# Two Helices on a Mixed Surface: Lecture Notes on a Minibinder for a DUF1795 Domain-Containing Protein

The target is a DUF1795 domain-containing protein from *Variovorax paradoxus*, and the binder is a minibinder of 64 residues.

Target sequence: MKLEHGVTINMPVDWIPSNSAGRQAMLGKMMSTSGDAERIARGESTTTTLLARHVGPQPFGTSVRIVSQPHNASEINITTVTEDDLRAYSKQAETLMSNTLRSLNMELLKLSPLRRVKLAGRPALFSEAVETTPRGNLYVRQYIVATSDHNFRVTFHMQDSERATWMPMVELMERSIKLAD

Starting design, the first parent: MSEEEKELVELYEKAAKALKKDMDEIKKKFKDKSDSPNYKTLISALRNAPIRVLDVVEFMMEYL

Everything below, contacts and outcomes alike, was computed by a prediction model and not measured in an assay, so whether any of these designs really binds is unknown.

## 1. K20E, R52F and E62D

With K20E, R52F and E62D in place, the target was predicted to be engaged worse than by the parent, which stayed the starting design. In that parent, Lys20 on the first helix lay against the target's Ala37 and Ile40. On the second helix, Arg52 packed against Met97 and Val140 and formed a salt bridge with Glu131, while Glu62 paired with the target's Arg23 and Arg53. The variant's own contacts could not be modelled reliably. One likely factor is that phenylalanine can neither pair with nor hydrogen-bond to Glu131, but the three edits were not separated.

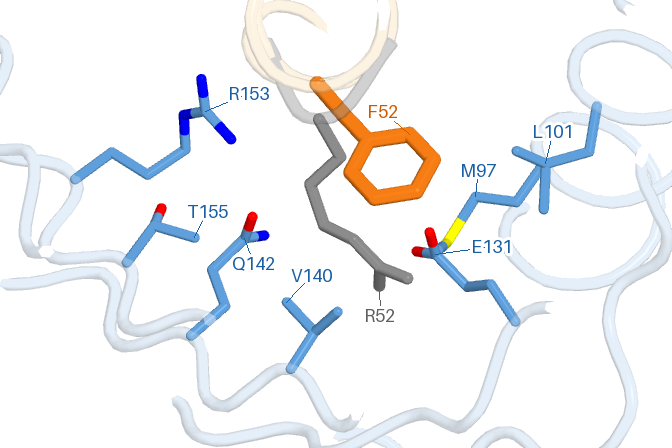
Close-up of R52F, with the old side chain in gray, the new one in orange and target residues, including Met97, Glu131 and Val140, in blue. Here and below, any dashes link polar atoms that lie close in one sampled model; the discussion ignores those that don't recur across predictions.

## 2. L46M and R52K

L46M and R52K against the parent, on predicted binding: a tie. The starting design therefore remained the parent. Both positions are on the second helix. Leu46 had packed on the target's Tyr89 and Ala93, whereas Met46 packed on Leu96. Lys52 kept the salt bridge with Glu131 and the packing on Met97, let go of Val140, and added contact with Leu101 and a hydrogen bond to His157. The likely reason for so little change is that lysine carries the same positive charge as arginine and still met Glu131.

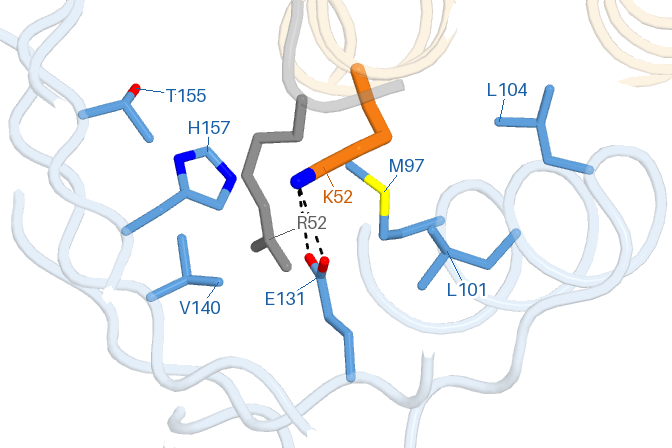
Close-up of R52K, drawn with target residues including Met97, Glu131, Val140 and His157.

## 3. I26L

The single edit I26L was predicted to leave a weaker binder, and it was not carried forward. Ile26 is on the first helix, where in the parent it packed on the target's Gln92. Leucine is just as nonpolar and has the same number of atoms, only branched differently. No trustworthy contacts were available for Leu26, so the contacts do not explain the result. At most, it hints that side-chain shape matters here.

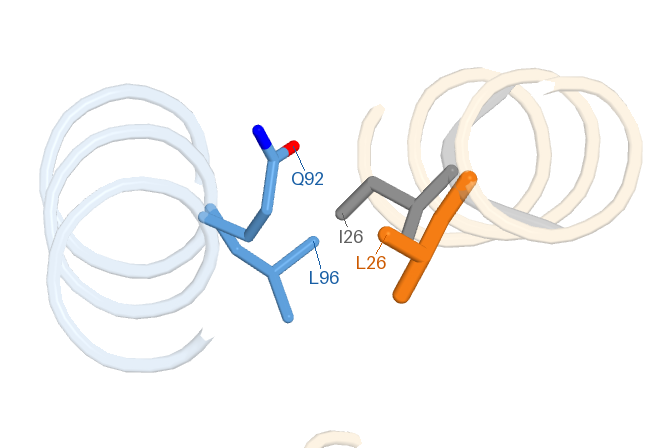
Close-up of I26L, drawn with target residues Gln92 and Leu96.

## 4. K20F and Y39K

Relative to the parent, the variant with K20F and Y39K was predicted to bind worse, so the starting design was kept again. Lys20, on the first helix, had packed on the target's Ala37 and Ile40. Tyr39, on the second, had only brushed Tyr89. The model gave no dependable placement for either new side chain. A nonpolar phenylalanine might have been expected to suit Ala37 and Ile40, so the contacts leave this outcome unexplained, and the two edits cannot be told apart.

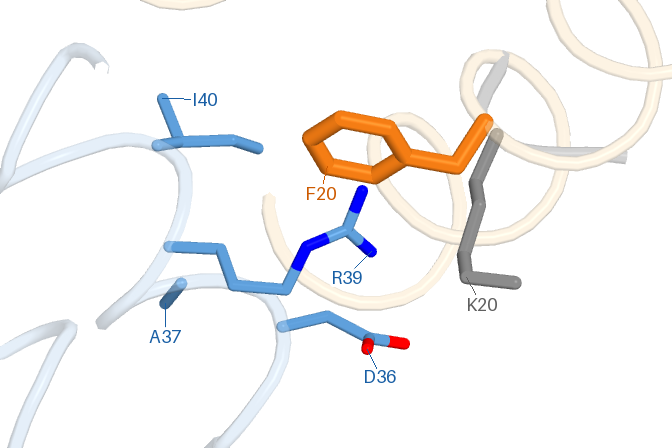
Close-up of K20F, drawn with target residues Asp36, Ala37, Arg39 and Ile40.

## 5. E13K and V56T

With E13K and V56T in place, the target was predicted to be engaged better than by the parent, and both edits were carried forward. Glu13, on the first helix, had grazed the target's Thr33; Lys13 made light contact with Met30, Met31, Thr33 and Ser34. On the second helix, Val56 had packed on Met106, while Thr56 hydrogen-bonded to Glu131 and packed against it. The binder also shifted on the target, so that Leu19 moved from Leu96 to Ala41 and Asp22 exchanged a hydrogen bond to Asn99 for one to Thr100. Threonine's hydroxyl, which valine lacks, probably suited the charged Glu131, though the shift and the paired edit prevent firm credit.

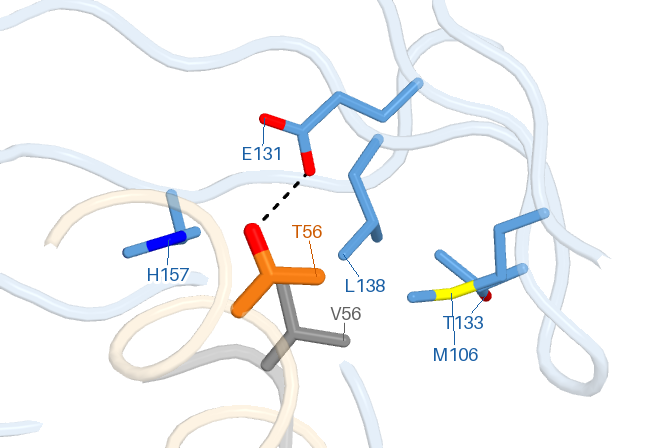
Close-up of V56T, drawn with target residues including Met106, Glu131 and His157.

## 6. I26R

I26R against the parent, on predicted binding: a large advantage to the parent, which was retained. In this parent, Ile26 packed on the target's Leu96. Arg26 still touched Leu96 and even added a hydrogen bond to Gln92, so a simple tally of contacts would not have foretold the drop. Elsewhere, Thr56 no longer packed on Glu131. The likeliest reason is that a charged side chain is poorly suited to this spot beside nonpolar Leu96, and one hydrogen bond did not make up for it.

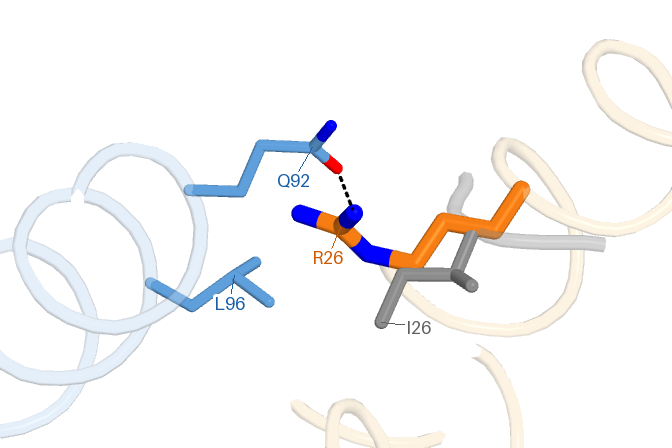
Close-up of I26R, drawn with target residues Gln92 and Leu96.

## 7. S44L

The single edit S44L was predicted to leave a stronger binder, and it was carried forward. Ser44, on the second helix, had made only slight contact with the target's Ile76. Leu44 packed properly on Ile76, in a loop, and on Asn151, in a strand. Nearby, the binder's Asn38 gained packing on Thr80 and hydrogen bonds to both its side chain and its backbone. A larger, nonpolar side chain probably made better use of Ile76 than a small polar one could.

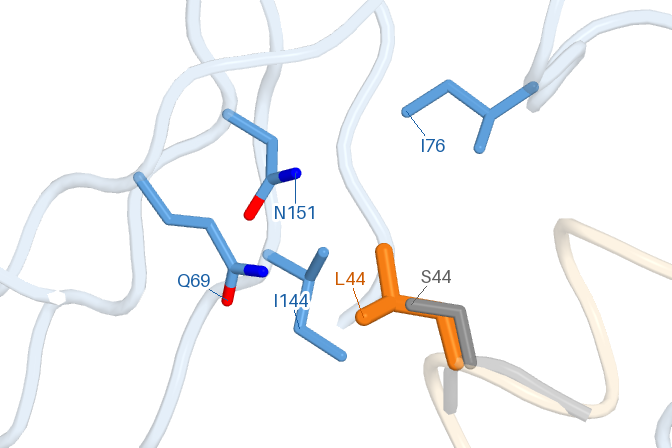
Close-up of S44L, drawn with target residues Gln69, Ile76, Ile144 and Asn151.

## 8. N48S

Relative to the parent, N48S was predicted to bind better, and it joined the design. Asn48, on the second helix, had packed on the target's Ile144 and Arg153. Ser48 touched those two residues and Gln142 only lightly, so the position itself lost contact. Its neighbors gained: Lys40 formed a salt bridge with Glu75, Leu44 reached Ile144, and Ala49 packed on Met97. The smaller serine may simply have given Leu44 more room beside Ile144.

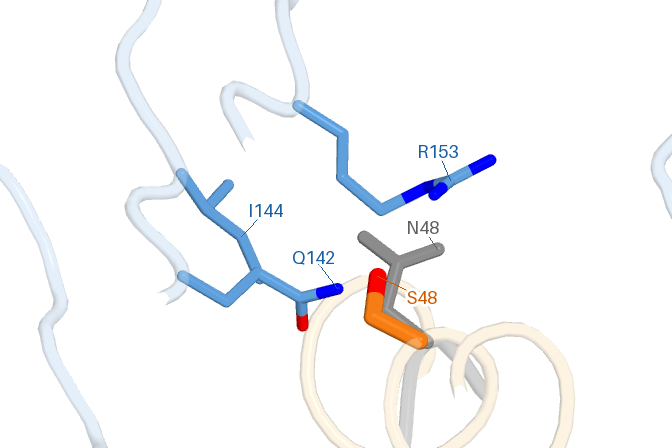
Close-up of N48S, drawn with target residues Gln142, Ile144 and Arg153.

## 9. T41L, R47V and Y63S

With T41L, R47V and Y63S in place, the target was predicted to be engaged far worse than by the parent, and none of the three was kept. All lie on the second helix. Thr41 had hydrogen-bonded to the backbone of the target's Asn77; Leu41 gave that up but packed more widely, reaching Tyr89 and Leu125. Arg47 had hydrogen-bonded to the backbone of the target's Ala41, and Val47 made no lasting contact. Tyr63 had packed on Arg53, Phe60 and Gly61, but Ser63 packed on Phe60 alone. The loss of tyrosine's large aromatic ring may have contributed, though the variant does not isolate any edit.

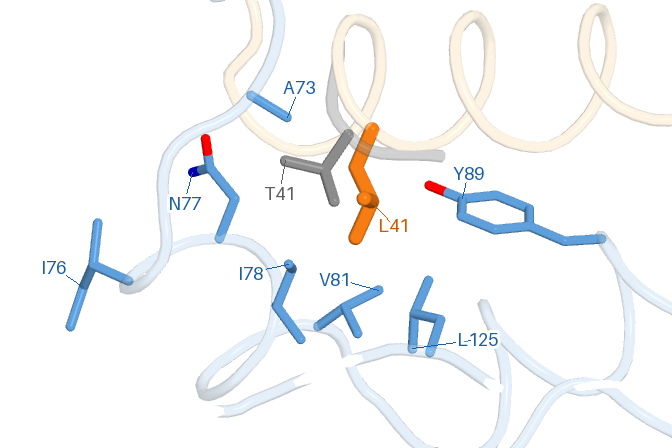
Close-up of T41L, drawn with target residues including Ile76, Asn77, Val81, Tyr89 and Leu125.

## 10. N38K, R52Q and M61L

N38K, R52Q and M61L against the parent, on predicted binding: advantage to the variant, which became the new parent. All three edits are on the second helix. Asn38 had bonded to the target's Thr80; Lys38 kept a hydrogen bond to Thr80 through its own backbone and added a salt bridge with Asp85. Arg52 had hydrogen-bonded to Ser127 and Gln142, and Gln52 bonded to Glu131 and Gln142 while still packing on Met97 and Val140. Met61 had packed on Met26 and Leu27, whereas Leu61 only skimmed Arg23 and Leu27. The new pairing of opposite charges at Asp85 is a plausible source of the gain, but the edits arrived together.

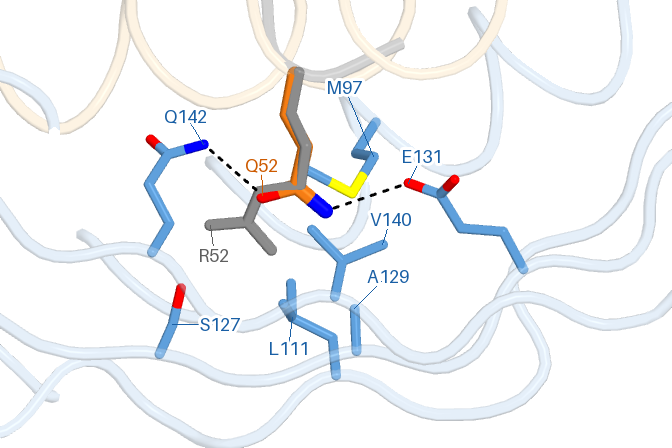
Close-up of R52Q, drawn with target residues including Met97, Glu131, Val140 and Gln142.

## 11. E58D

The single edit E58D was predicted to leave an equally good binder, so the parent was unchanged. Glu58, on the second helix, had formed salt bridges with the target's Arg42 and Arg65. Asp58 kept the one with Arg65, exchanged Arg42 for Arg23, and packed on Arg65. The binder's Tyr12 also picked up a hydrogen bond to the target's Glu38. Aspartate is shorter but keeps the negative charge, which is probably what counts most among these arginines.

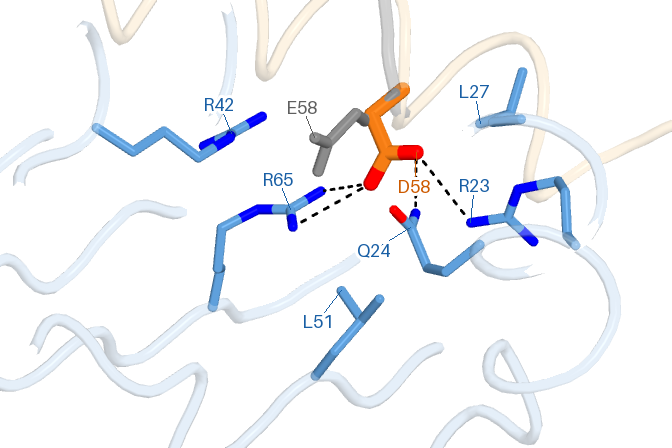
Close-up of E58D, drawn with target residues including Arg23, Arg42 and Arg65.

## 12. K20L, D22N and L64E

Relative to the parent, the variant with K20L, D22N and L64E was predicted to bind worse, and it was set aside. On the first helix, Lys20 had packed on the target's Ile40, and Leu20 spread over Ala37, Ile40 and Ala41. Asn22 held the same contacts as Asp22, with Leu96 and Thr100. At the binder's end, Leu64 had just touched Arg135; Glu64 formed a salt bridge with it, but the binder's Glu4 lost its own. One arginine's pairing may thus have been exchanged, not added to, which still leaves the decline largely unexplained.

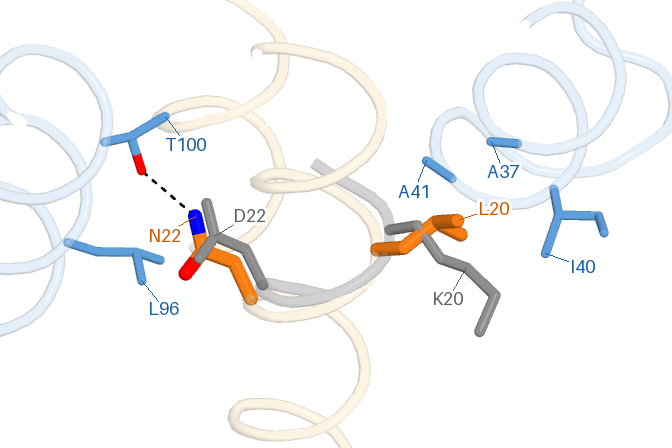
Close-up of K20L and D22N, drawn with target residues Ala37, Ile40, Ala41, Leu96 and Thr100.

## 13. A16V, A45I and I51L

With A16V, A45I and I51L in place, the target was predicted to be engaged better than by the parent, and all three edits were carried forward. Ala16, on the first helix, had barely met the target's Ala37, while Val16 packed on Ala37 and Glu38. On the second helix, Ala45 had light contacts only; Ile45 packed on Tyr89, Leu114 and Leu125. Leu51 kept Ile51's contact with Arg153 and added Arg42. Lys38 lost its contacts with Thr80 and Asp85, yet the variant still came out ahead. Added nonpolar bulk, above all beside Leu114 and Leu125, is a reasonable explanation, although the edits were not tested singly.

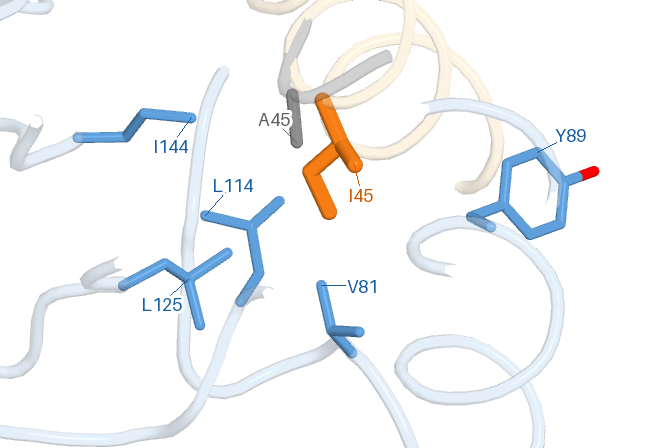
Close-up of A45I, drawn with target residues including Tyr89, Leu114 and Leu125.

## 14. Y12I, F30L and E58Q

Y12I, F30L and E58Q against the parent, on predicted binding: a large advantage to the parent, which was kept. On the first helix, Tyr12 had packed on the target's Met30 and hydrogen-bonded to Glu38, but Ile12 merely touched Ser34. Phe30 had packed on Tyr89, and Leu30 found no stable partner. On the second helix, Glu58 had formed salt bridges with Arg42 and Arg65; Gln58 kept only a hydrogen bond to Arg65 and packing against it. Losing two aromatic rings and a negative charge at once probably explains the drop, in proportions that cannot be assigned.

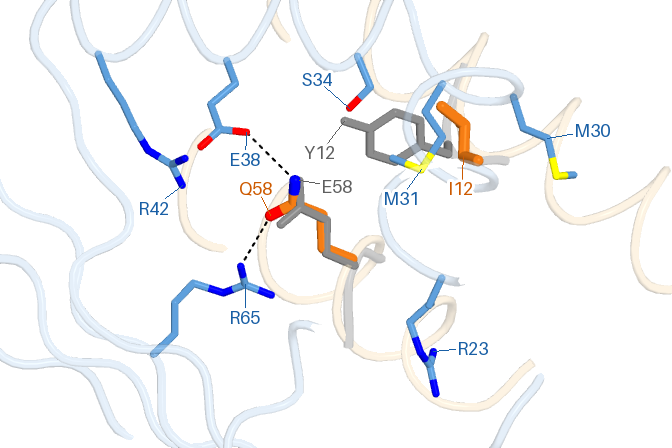
Close-up of Y12I and E58Q, drawn with target residues including Met30, Ser34, Glu38, Arg42 and Arg65.

## 15. T41I

The single edit T41I was predicted to leave an equally good binder, and the parent stood. Thr41 had hydrogen-bonded to the backbone of the target's Asn77 and packed on Ile78 and Val81. Ile41 lost that bond but packed on Ala73 and Asn77 as well as Ile78 and Val81. Next to it, Lys40 gave up its salt bridge with Glu75. Extra nonpolar contact seems to have offset the lost polar ones.

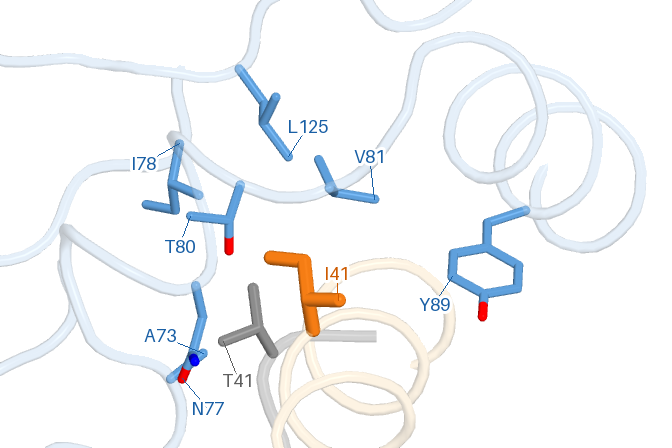
Close-up of T41I, drawn with target residues including Ala73, Asn77, Ile78 and Val81.

## 16. P37R, Y39L and P50M

Relative to the parent, the variant with P37R, Y39L and P50M was predicted to bind worse, and none of its edits was kept. All three positions are on the second helix. Pro37 had brushed Glu75, while Arg37 hydrogen-bonded to the backbone of the target's Ser74 and packed on Ser74 and Asn77. Tyr39 had lightly touched Tyr89, and Leu39 touched nothing consistently. Met50 packed on Leu96, just as Pro50 had. The edited positions do not account for the result; on the first helix, however, Tyr12 lost Met30, Lys13 lost Thr33 and Ile26 lost Leu96.

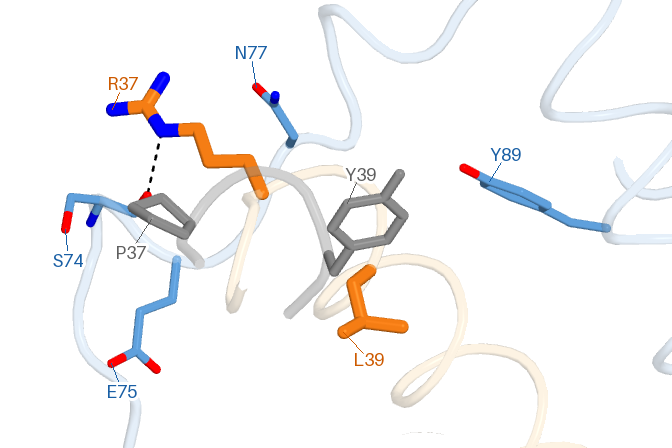
Close-up of P37R and Y39L, drawn with target residues Ser74, Glu75, Asn77 and Tyr89.

## The final design

The best design overall was the one carrying A16V, A45I and I51L on top of the earlier accepted edits: E13K, V56T, S44L, N48S, N38K, R52Q and M61L. It was predicted to bind far better than the starting design.

Final design: MSEEEKELVELYKKAVKALKKDMDEIKKKFKDKSDSPKYKTLILILRSAPLQVLDTVEFMLEYL

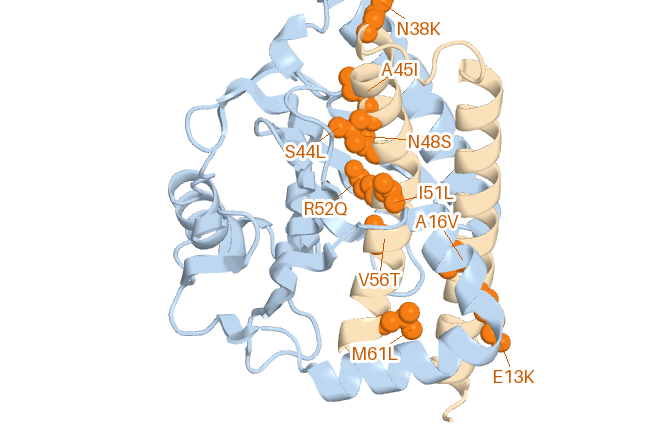
The whole final complex, with the target in pale blue, the binder in pale orange and the side chains that differ from the start as orange spheres.

## What this target wants from a binder

On the first helix, the predictions favor isoleucine at 26, beside the target's Leu96: leucine and arginine each did worse alone, arginine by far. They also favor keeping Tyr12 and Phe30, though these were tested only together. Lys20 is best left alone, since glutamate, phenylalanine and leucine all appeared in weaker variants, always in company.

On the second helix, the clearest single gains were leucine at 44, against Ile76 and Asn151, and small serine at 48. Isoleucine at 45 looks suited to the nonpolar patch of Tyr89, Leu114 and Leu125, with less certainty. Position 41 accepted threonine or isoleucine equally. Position 52 seems to want a polar side chain that can reach Glu131, and position 58 a negative charge facing Arg42 and Arg65.

The predictions advise against a positive charge at position 26, and they urge caution over removing Tyr63 or Arg47 or replacing Tyr39. They also show that a new contact is no guarantee of a better design: Arg26 and Glu64 each gained one in variants that fell behind.